The binder covers a patch of a rhodanese domain-containing protein from a viral metagenome. The patch consists of short helical stretches and their neighbouring loops, and it mixes aliphatic and aromatic side chains with aspartate, glutamate and lysine.

Target sequence, which may be one domain of the protein: MGNSQSVTKINFEDVQFAINTKQYILINTLGDGDQDCLIHGTINAMQEVDLFTNLIKKDNKNIRIIVYGRNCADDKLSTKVKQLADLGFYNVYVYVGGLFEWMLLQDIYGSKEFPTTKKEVDFLKYNSKKRLNVNLMLE

Starting binder, a three-helix minibinder of 81 residues: NKIREEVESYEERLRQRAGSMGSSEDAIDYLRIMLFLRRLRLNVLETSPDAGDPETQMEIEIVRREIAVVIDMIEEYEAQQ

Computed backbone of the complex, before any changes:
């Protein structure tokens, strides 16, 4: 059996807990141009270099970090987690559901339970691509 | 008032998004998904243990008006066919 390098995957209840306790750093893989609407408390990607540079200089690598992507099909999470592990950060958690799951839950249950940094009505833009039966209407 | 402002902001954002799509059919498909989700939200609010609370009733009114907005938008795009 190969070595397990699995990272702890957390659900939306864990993210709610993290927001309320304010003892976690939330970061994302959305891209520099997609930082307008984030899960509440998320560090803007353009501020991450300064943040982690300071943490490394202070040898503060036991800080708790949550990483999330755009949606459940995100392929950037593993790379970002590996980068953090290579820098010595070992309290890393992954919210696989991502921003789309959070926004869908916000639409259903409200922004009090699922806060974000900005209101975004067009949350379907965060969904993954449809892959099946895309040409059936033309046939 | 707060209800009118919420509904107007919702309408403006949806019109911007639907208007950016490549065809009326794409806009209608998008709006039908949004309509389904707004109806789901309404059902969640109306069946909540908190449904009788004044704040929940205000949200129900907002969502009902948003549903009406989406239906009107779908009809507008259908008339352009």
């Amino acid at each position: 059996m190969g070595n397990s390098q699995s990272v702890t995957k957390i659900n939306f209840e864990d993210v709610q807990f993290a927001i309320n306790t304010k003892q976690y750093i939330l970061i994302n893989t959305l891209g520099d141009g997609d930082q307008d609407c984030l899960i509440h408390g998320t560090i803007n990607a353009m501020q991450e270099v300064d943040l982690f540079t300071n943490l490394i200089k202070k040898d503060n690598k036991n800080i708790r970090i949550i990483v999330y992507g755009r949606n459940c099909a995100d392929d950037k999470l593993s790379t970002k987690v590996k980068q953090l592990a290579d820098l010595g950060f070992y309290n890393v958690y992954v919210y696989v559901g991502g921003l789309f799951e959070w926004m869908l839950l916000q639409d259903i249950y409200g922004s009090k339970e699922f806060p974000t940094t900005k209101k975004e009505v067009d949350f379907l833009k965060y969904n993954s691509k449809k892959r099946l039966n895309v040409n059936l209407m033309l046939e | 008032n707060k209800i009118r402002e919420e509904v107007e902001s919702y309408e403006e954002r949806l019109r911007q998004r639907a208007g950016s799509m490549g065809s009326s059919e794409d806009a209608i498909d998008y709006l039908r998904i949004m309509l389904f989700l707004r109806r789901l939200r309404l059902n969640v609010l109306e069946t909540s243990p908190d449904a009788g609370d004044p704040e929940t009733q205000m949200e129900i009114e907002i969502v009902r008006r948003e549903i009406a907005v989406v239906i009107d938008m779908i009809e507008e795009y259908e008339a352009q066919q």

Every complex described here is modelled, and every binding outcome is a prediction, not a measurement. Each mutant is made from the parent sequence, meaning the best design so far, and is compared with it. Residues numbered above 100 belong to the target, and all others named here belong to the binder.

## Glu11→Arg

Glu11, in helix 1, has no lasting contact with the target. Following Glu11→Arg, the complex is predicted to be more stable, and the mutant becomes the parent sequence. Arg11 has no lasting contact either, while Leu14 stops touching target Val121 and Tyr30 no longer packs against target Asp122. The contacts do not explain the gain.

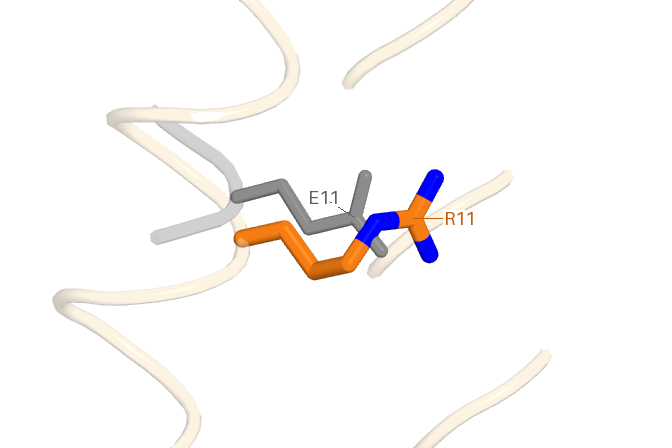
Glu11→Arg, with the old side chain in gray and the new one in orange; target residues, blue in close-ups, are too distant to appear here. Dashes in these pictures mark polar contacts in a single prediction; the text goes by what most predictions agree on, which may be fewer bonds.

## Gln16→Arg

Gln16, also in helix 1, does not engage the target. Gln16→Arg, when placed in the parent sequence, shifts predicted binding unfavorably and is not kept. Arg16 finds no partner, and nearby Arg13 loses both its salt bridge to target Glu120 and its proximity to Lys125. The added positive charge may displace Arg13.

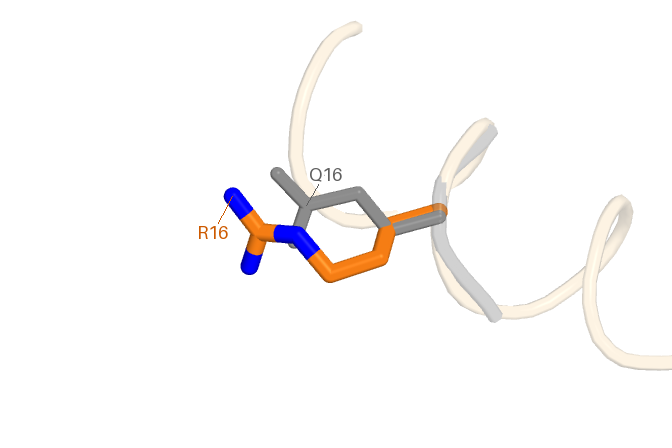
Gln16→Arg, with no target residue near enough to draw.

## Tyr30→Ala

Tyr30, in helix 2, hydrogen-bonds to target Asp122 and rests against Leu124. For Tyr30→Ala against this target, the prediction is strongly unfavorable, and the parent stays. The mutant has no reliable placement on the target. Alanine can neither form the side-chain hydrogen bond nor cover much of Leu124, and either loss could be responsible.

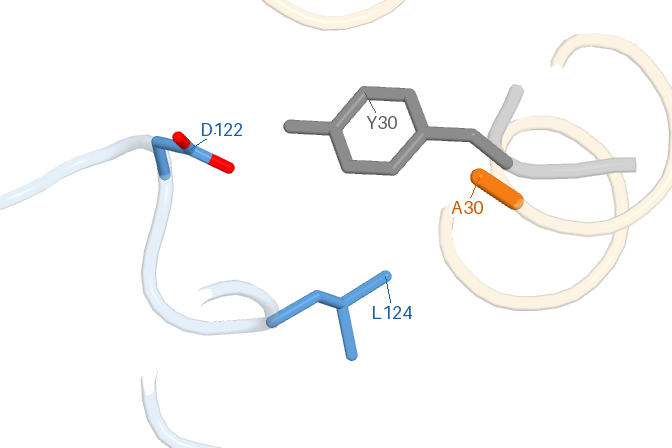
Tyr30→Ala beside target Asp122 and Leu124.

## Arg38→Asn

Arg38, in helix 2, holds target Asp107 through a salt bridge and a hydrogen bond to its backbone. Once Arg38→Asn is introduced, the design is expected to be a much weaker binder, and it is dropped. The modelled complex is too uncertain to show new contacts. Asparagine is neutral and probably too short to replace arginine's hold on Asp107.

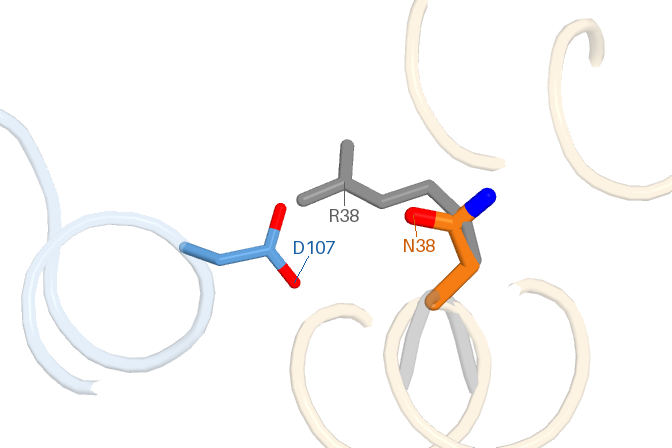
Arg38→Asn with target Asp107, the mutant overlaid on the parent's pose.

## Leu37→Arg

Leu37, in helix 2, lies against target Leu104 and Phe123. With Leu37→Arg, predicted binding suffers badly, so the parent is unchanged. No dependable bound arrangement emerges. The likely cause is the cost of burying a charged group among hydrophobic side chains.

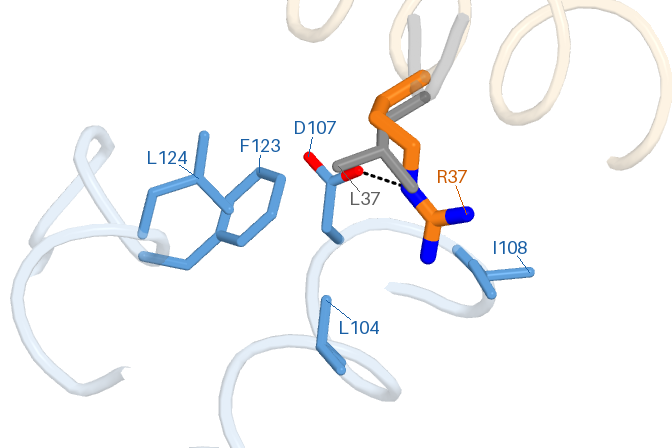
Leu37→Arg among target Leu104, Asp107, Ile108, Phe123 and Leu124.

## Tyr30→Leu

The parent's Tyr30 gives a hydrogen bond to target Asp122 and nonpolar contact to Leu124. Following Tyr30→Leu, the modelled complex is far less stable, and tyrosine stays. The binder cannot be positioned with confidence. Leucine offers bulk but no ring or polar group, which suggests that hydrophobicity alone is not enough here.

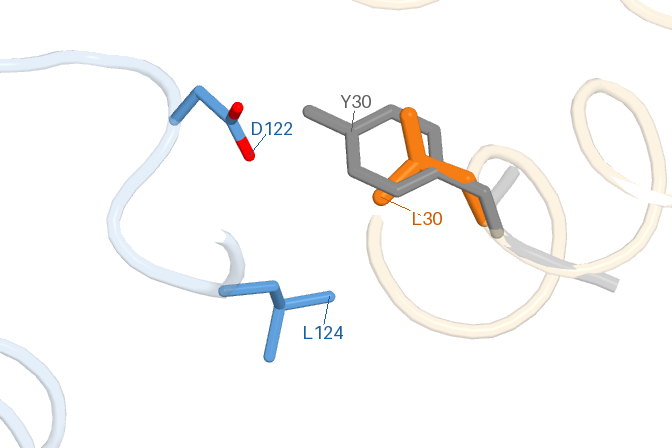
Tyr30→Leu beside target Asp122 and Leu124.

## Arg13→Met

Arg13, in helix 1, forms a salt bridge with target Glu120, lies along Val121 and Asp122, and sits near the like charge of Lys125. Arg13→Met, when placed in the parent sequence, shifts computed binding very unfavorably and is discarded. Met13 still touches Val121 and Asp122 but cannot pair with Glu120. Losing that attraction apparently outweighs any relief from repulsion by Lys125.

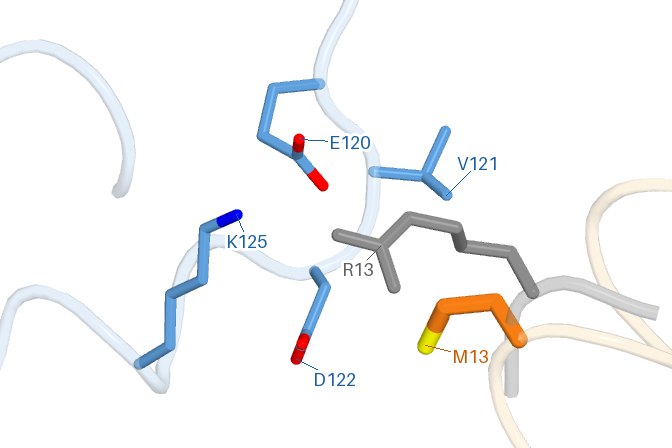
Arg13→Met with target Glu120, Val121, Asp122 and Lys125.

## Leu37→Ile

Leu37 contacts target Leu104 and Phe123. For Leu37→Ile, the predicted effect on binding is favorable, and this mutant becomes the parent sequence. Ile37 keeps both contacts and adds Asp107 and Ile108, while Tyr30 again packs against Asp122. Isoleucine branches closer to the backbone than leucine, which probably lets the same nonpolar volume fit more of this surface.

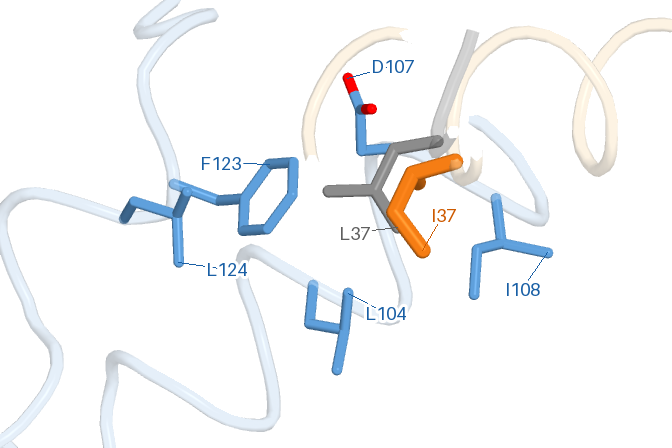
Leu37→Ile among target Leu104, Asp107, Ile108, Phe123 and Leu124.

## Ser9→Ala + Asp50→Glu

Neither Ser9, in helix 1, nor Asp50, in a loop, touches the target consistently. Once Ser9→Ala + Asp50→Glu is introduced, the design is predicted to bind more tightly, and both substitutions are carried forward. The new residues also lack steady contacts, so the interface offers no explanation. Alanine may stabilize the helix, but neither substitution can be credited separately.

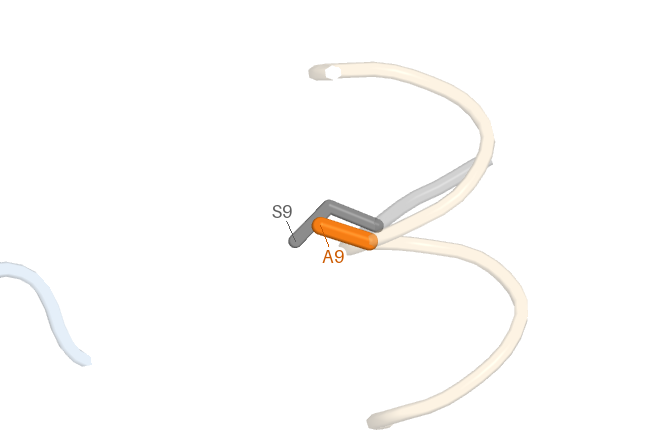
Ser9→Ala, with no target residue within drawing range.

## Arg38→Glu

Arg38 still binds the side chain and backbone of target Asp107. In the case of Arg38→Glu, predicted binding suffers severely, and arginine is retained. There is no trustworthy pose from which to read contacts. Glutamate would face Asp107 with a like charge, and together with the asparagine mutant this points to a need for a long, positive hydrogen-bond donor.

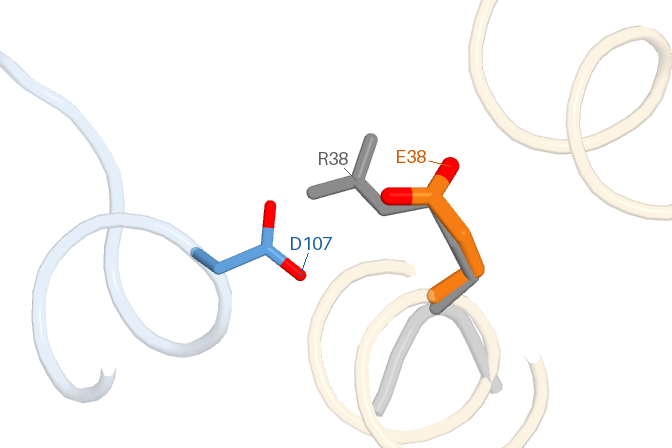
Arg38→Glu with target Asp107, the mutant overlaid on the parent's pose.

## Arg13→Met + Ile33→Val

Arg13 now forms salt bridges with both Glu120 and Asp122 of the target, and Ile33, in helix 2, leans on Phe123 and Leu124. Following Arg13→Met + Ile33→Val, the complex is computed to be less stable, and neither substitution is kept. Val33 preserves both of its contacts, whereas Met13 touches only Asp122. The lost salt bridges are a plausible cause, though this mutant does not separate the two changes.

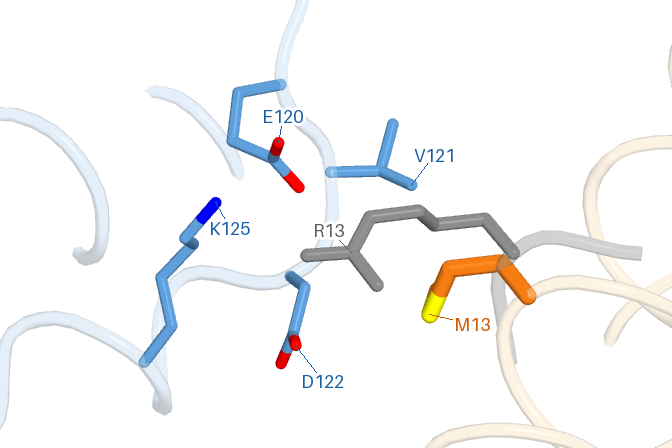
Arg13→Met in the double mutant, with target Glu120, Val121, Asp122 and Lys125.

## Arg13→Met in the current parent

Here only Arg13, the partner of target Glu120 and Asp122, is replaced. Arg13→Met, when placed in this parent sequence, shifts predicted binding unfavorably, though less sharply than before, and is set aside. Met13 rests on Val121 and Asp122 without either salt bridge. The preceding loss therefore need not involve Val33.

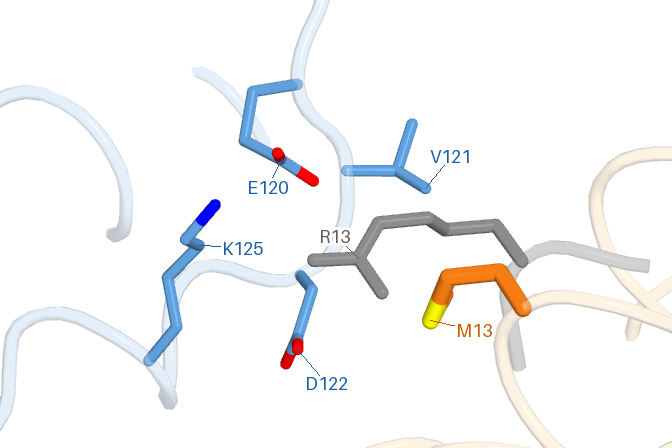
Arg13→Met alone, with target Glu120, Val121, Asp122 and Lys125.

## Glu66→Arg

Glu66, in helix 3, has no regular partner on the target. For Glu66→Arg, the binding prediction is strongly unfavorable, and the parent stands. The binder adopts a different pose, in which Arg66 forms a salt bridge with target Asp107, hydrogen-bonds to the backbone of Glu120 and Val121, and touches Val121 and Phe123. Helices 1 and 2 engage these residues in the parent, so the new contacts seem to compete with the existing interface.

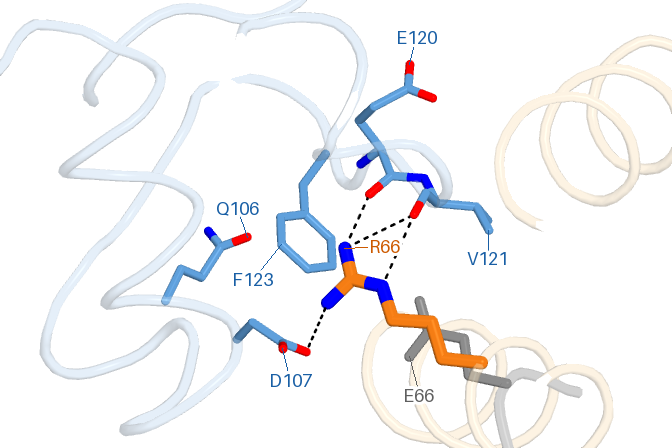
Glu66→Arg with target Gln106, Asp107, Glu120, Val121 and Phe123, the parent overlaid on the new pose.

## Ile37→Leu

Ile37 touches target Leu104, Asp107, Ile108 and Phe123. Once Ile37→Leu is introduced, the design becomes a much weaker binder in the prediction, so isoleucine stays. Leu37 reaches only Leu104 and Phe123, and Ile33 loses touch with Phe123. This reversal supports the idea that shape matters here, since the two side chains are equal in size.

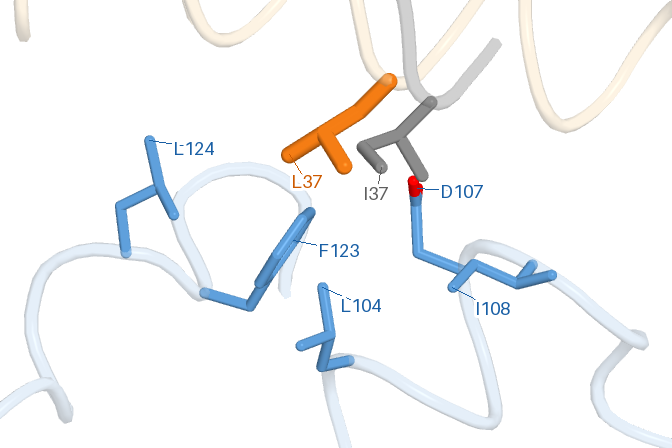
Ile37→Leu among target Leu104, Asp107, Ile108, Phe123 and Leu124.

## Met73→Ile

Met73, in helix 3, makes no persistent contact with the target. With Met73→Ile, modelled binding suffers, and the substitution is dropped. Ile73 makes none either, leaving the loss unexplained by contacts. A β-branched residue might disturb the binder's own helical packing.

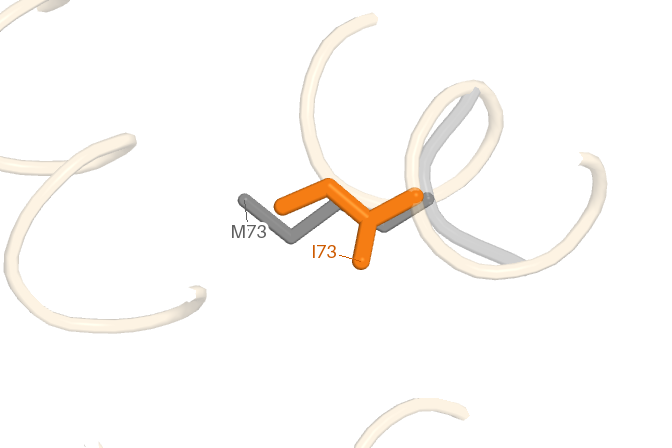
Met73→Ile, with no target residue close enough to show.

## Arg13→Met + Gln80→Leu

Arg13 pairs with target Glu120 and Asp122, while Gln80, near the end of helix 3, lies outside the interface. Following Arg13→Met + Gln80→Leu, the complex is expected to be less stable, and the parent is retained. Met13 touches only Asp122, and Leu80 gains no lasting contact. The outcome resembles that of Arg13→Met alone, with no sign that Leu80 compensates.

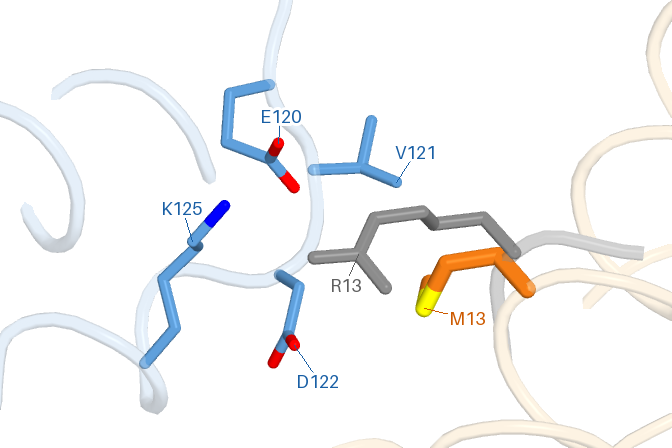
Arg13→Met in this double mutant, with target Glu120, Val121, Asp122 and Lys125.

## Arg13→Glu

Besides pairing with target Glu120 and Asp122, Arg13 sits close to the positive Lys125. Arg13→Glu, when placed in the parent sequence, shifts predicted binding unfavorably and is not adopted. Glu13 still touches Val121 but brings a negative charge near Glu120 and forms no salt bridge with Lys125. The acidic residues, more than the lysine, appear to set the charge preferred here.

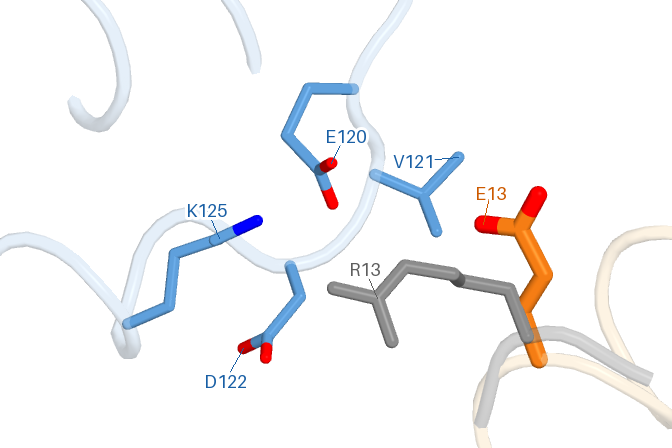
Arg13→Glu with target Glu120, Val121, Asp122 and Lys125.

## Tyr30→His

Tyr30 hydrogen-bonds to target Asp122 and lies against both Asp122 and Leu124. For Tyr30→His, the prediction is essentially no effect, and the parent keeps tyrosine. His30 reproduces all these contacts. Unlike alanine and leucine, histidine has an aromatic ring and can donate a hydrogen bond, which is probably the combination this position needs.

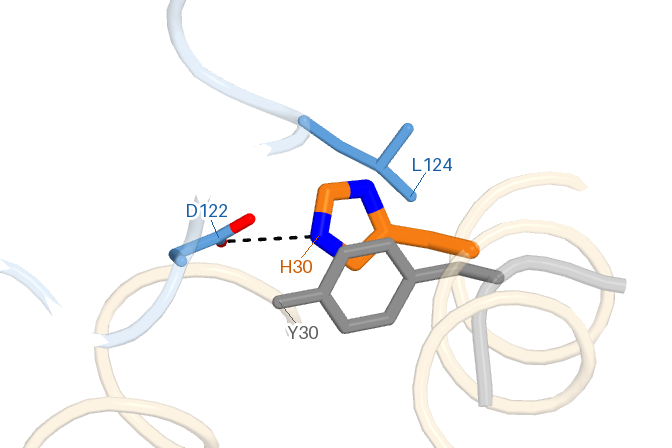
Tyr30→His beside target Asp122 and Leu124.

## Ile37→Tyr

Ile37 sits against target Leu104, Asp107, Ile108 and Phe123. Once Ile37→Tyr is introduced, the design is predicted to bind about as tightly as before, and the parent is unchanged. Tyr37 touches Leu104, Ile108 and Phe123 but not Asp107, and Ile33 loses its contact with Phe123. Isoleucine and tyrosine both reach Ile108 whereas leucine does not, which suggests that this contact is the important difference.

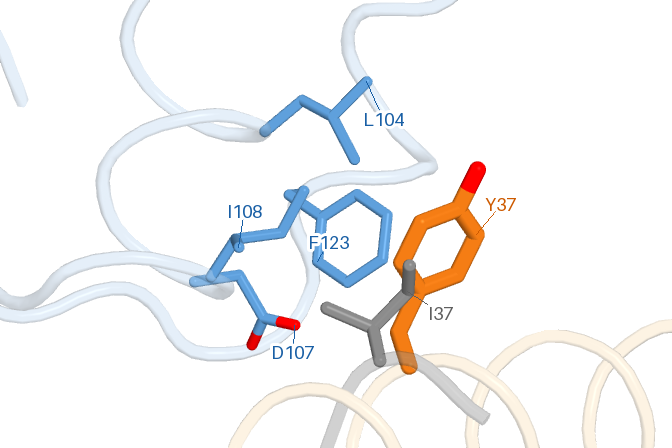
Ile37→Tyr among target Leu104, Asp107, Ile108 and Phe123.

## The final design and what the target favors

The best design carries Ser9→Ala + Glu11→Arg + Leu37→Ile + Asp50→Glu. It is predicted to bind far better than the starting binder, and its interface is modelled with confidence.

Final sequence: NKIREEVEAYRERLRQRAGSMGSSEDAIDYLRIMLFIRRLRLNVLETSPEAGDPETQMEIEIVRREIAVVIDMIEEYEAQQ

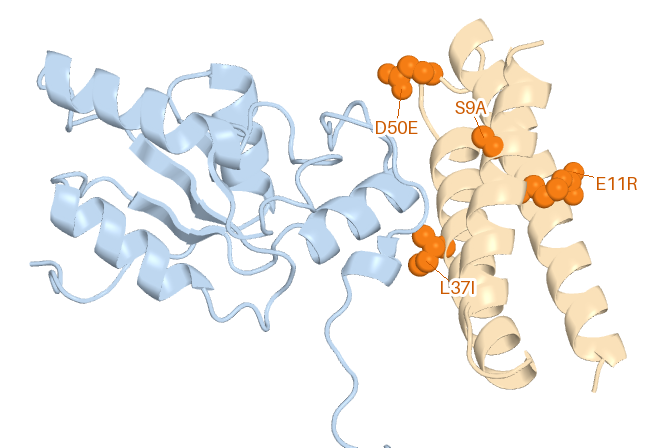
The final complex, with the target in pale blue, the binder in pale orange and the side chains that differ from the start as orange spheres.

The predictions favor a hydrophobic face on helix 2. Binder Ile33 and Met34 cover target Phe123 and Leu124, while Leu40 meets Ile108 and Val44 meets Tyr109, although none of these is varied alone. Position 37 does best with an uncharged side chain that reaches Ile108 as well as Leu104 and Phe123, as isoleucine and tyrosine do.

Around that face, the predictions favor arginine at 38 for target Asp107, arginine at 13 for Glu120 and Asp122, and a hydrogen-bonding ring, tyrosine or histidine, at 30 for Asp122. The modelled interface also includes untested contacts from Glu6 to Lys119, Tyr10 to Val121, Arg17 to Asp122, and Arg41 to the backbone of Ile108 and Tyr109.

They disfavor alanine or leucine at 30, arginine or leucine at 37, and neutral or acidic replacements for Arg13 and Arg38. Positions outside the interface also need care, since they shift predicted binding in both directions: arginine helps at 11, whereas arginine at 16 or 66 and isoleucine at 73 are best avoided.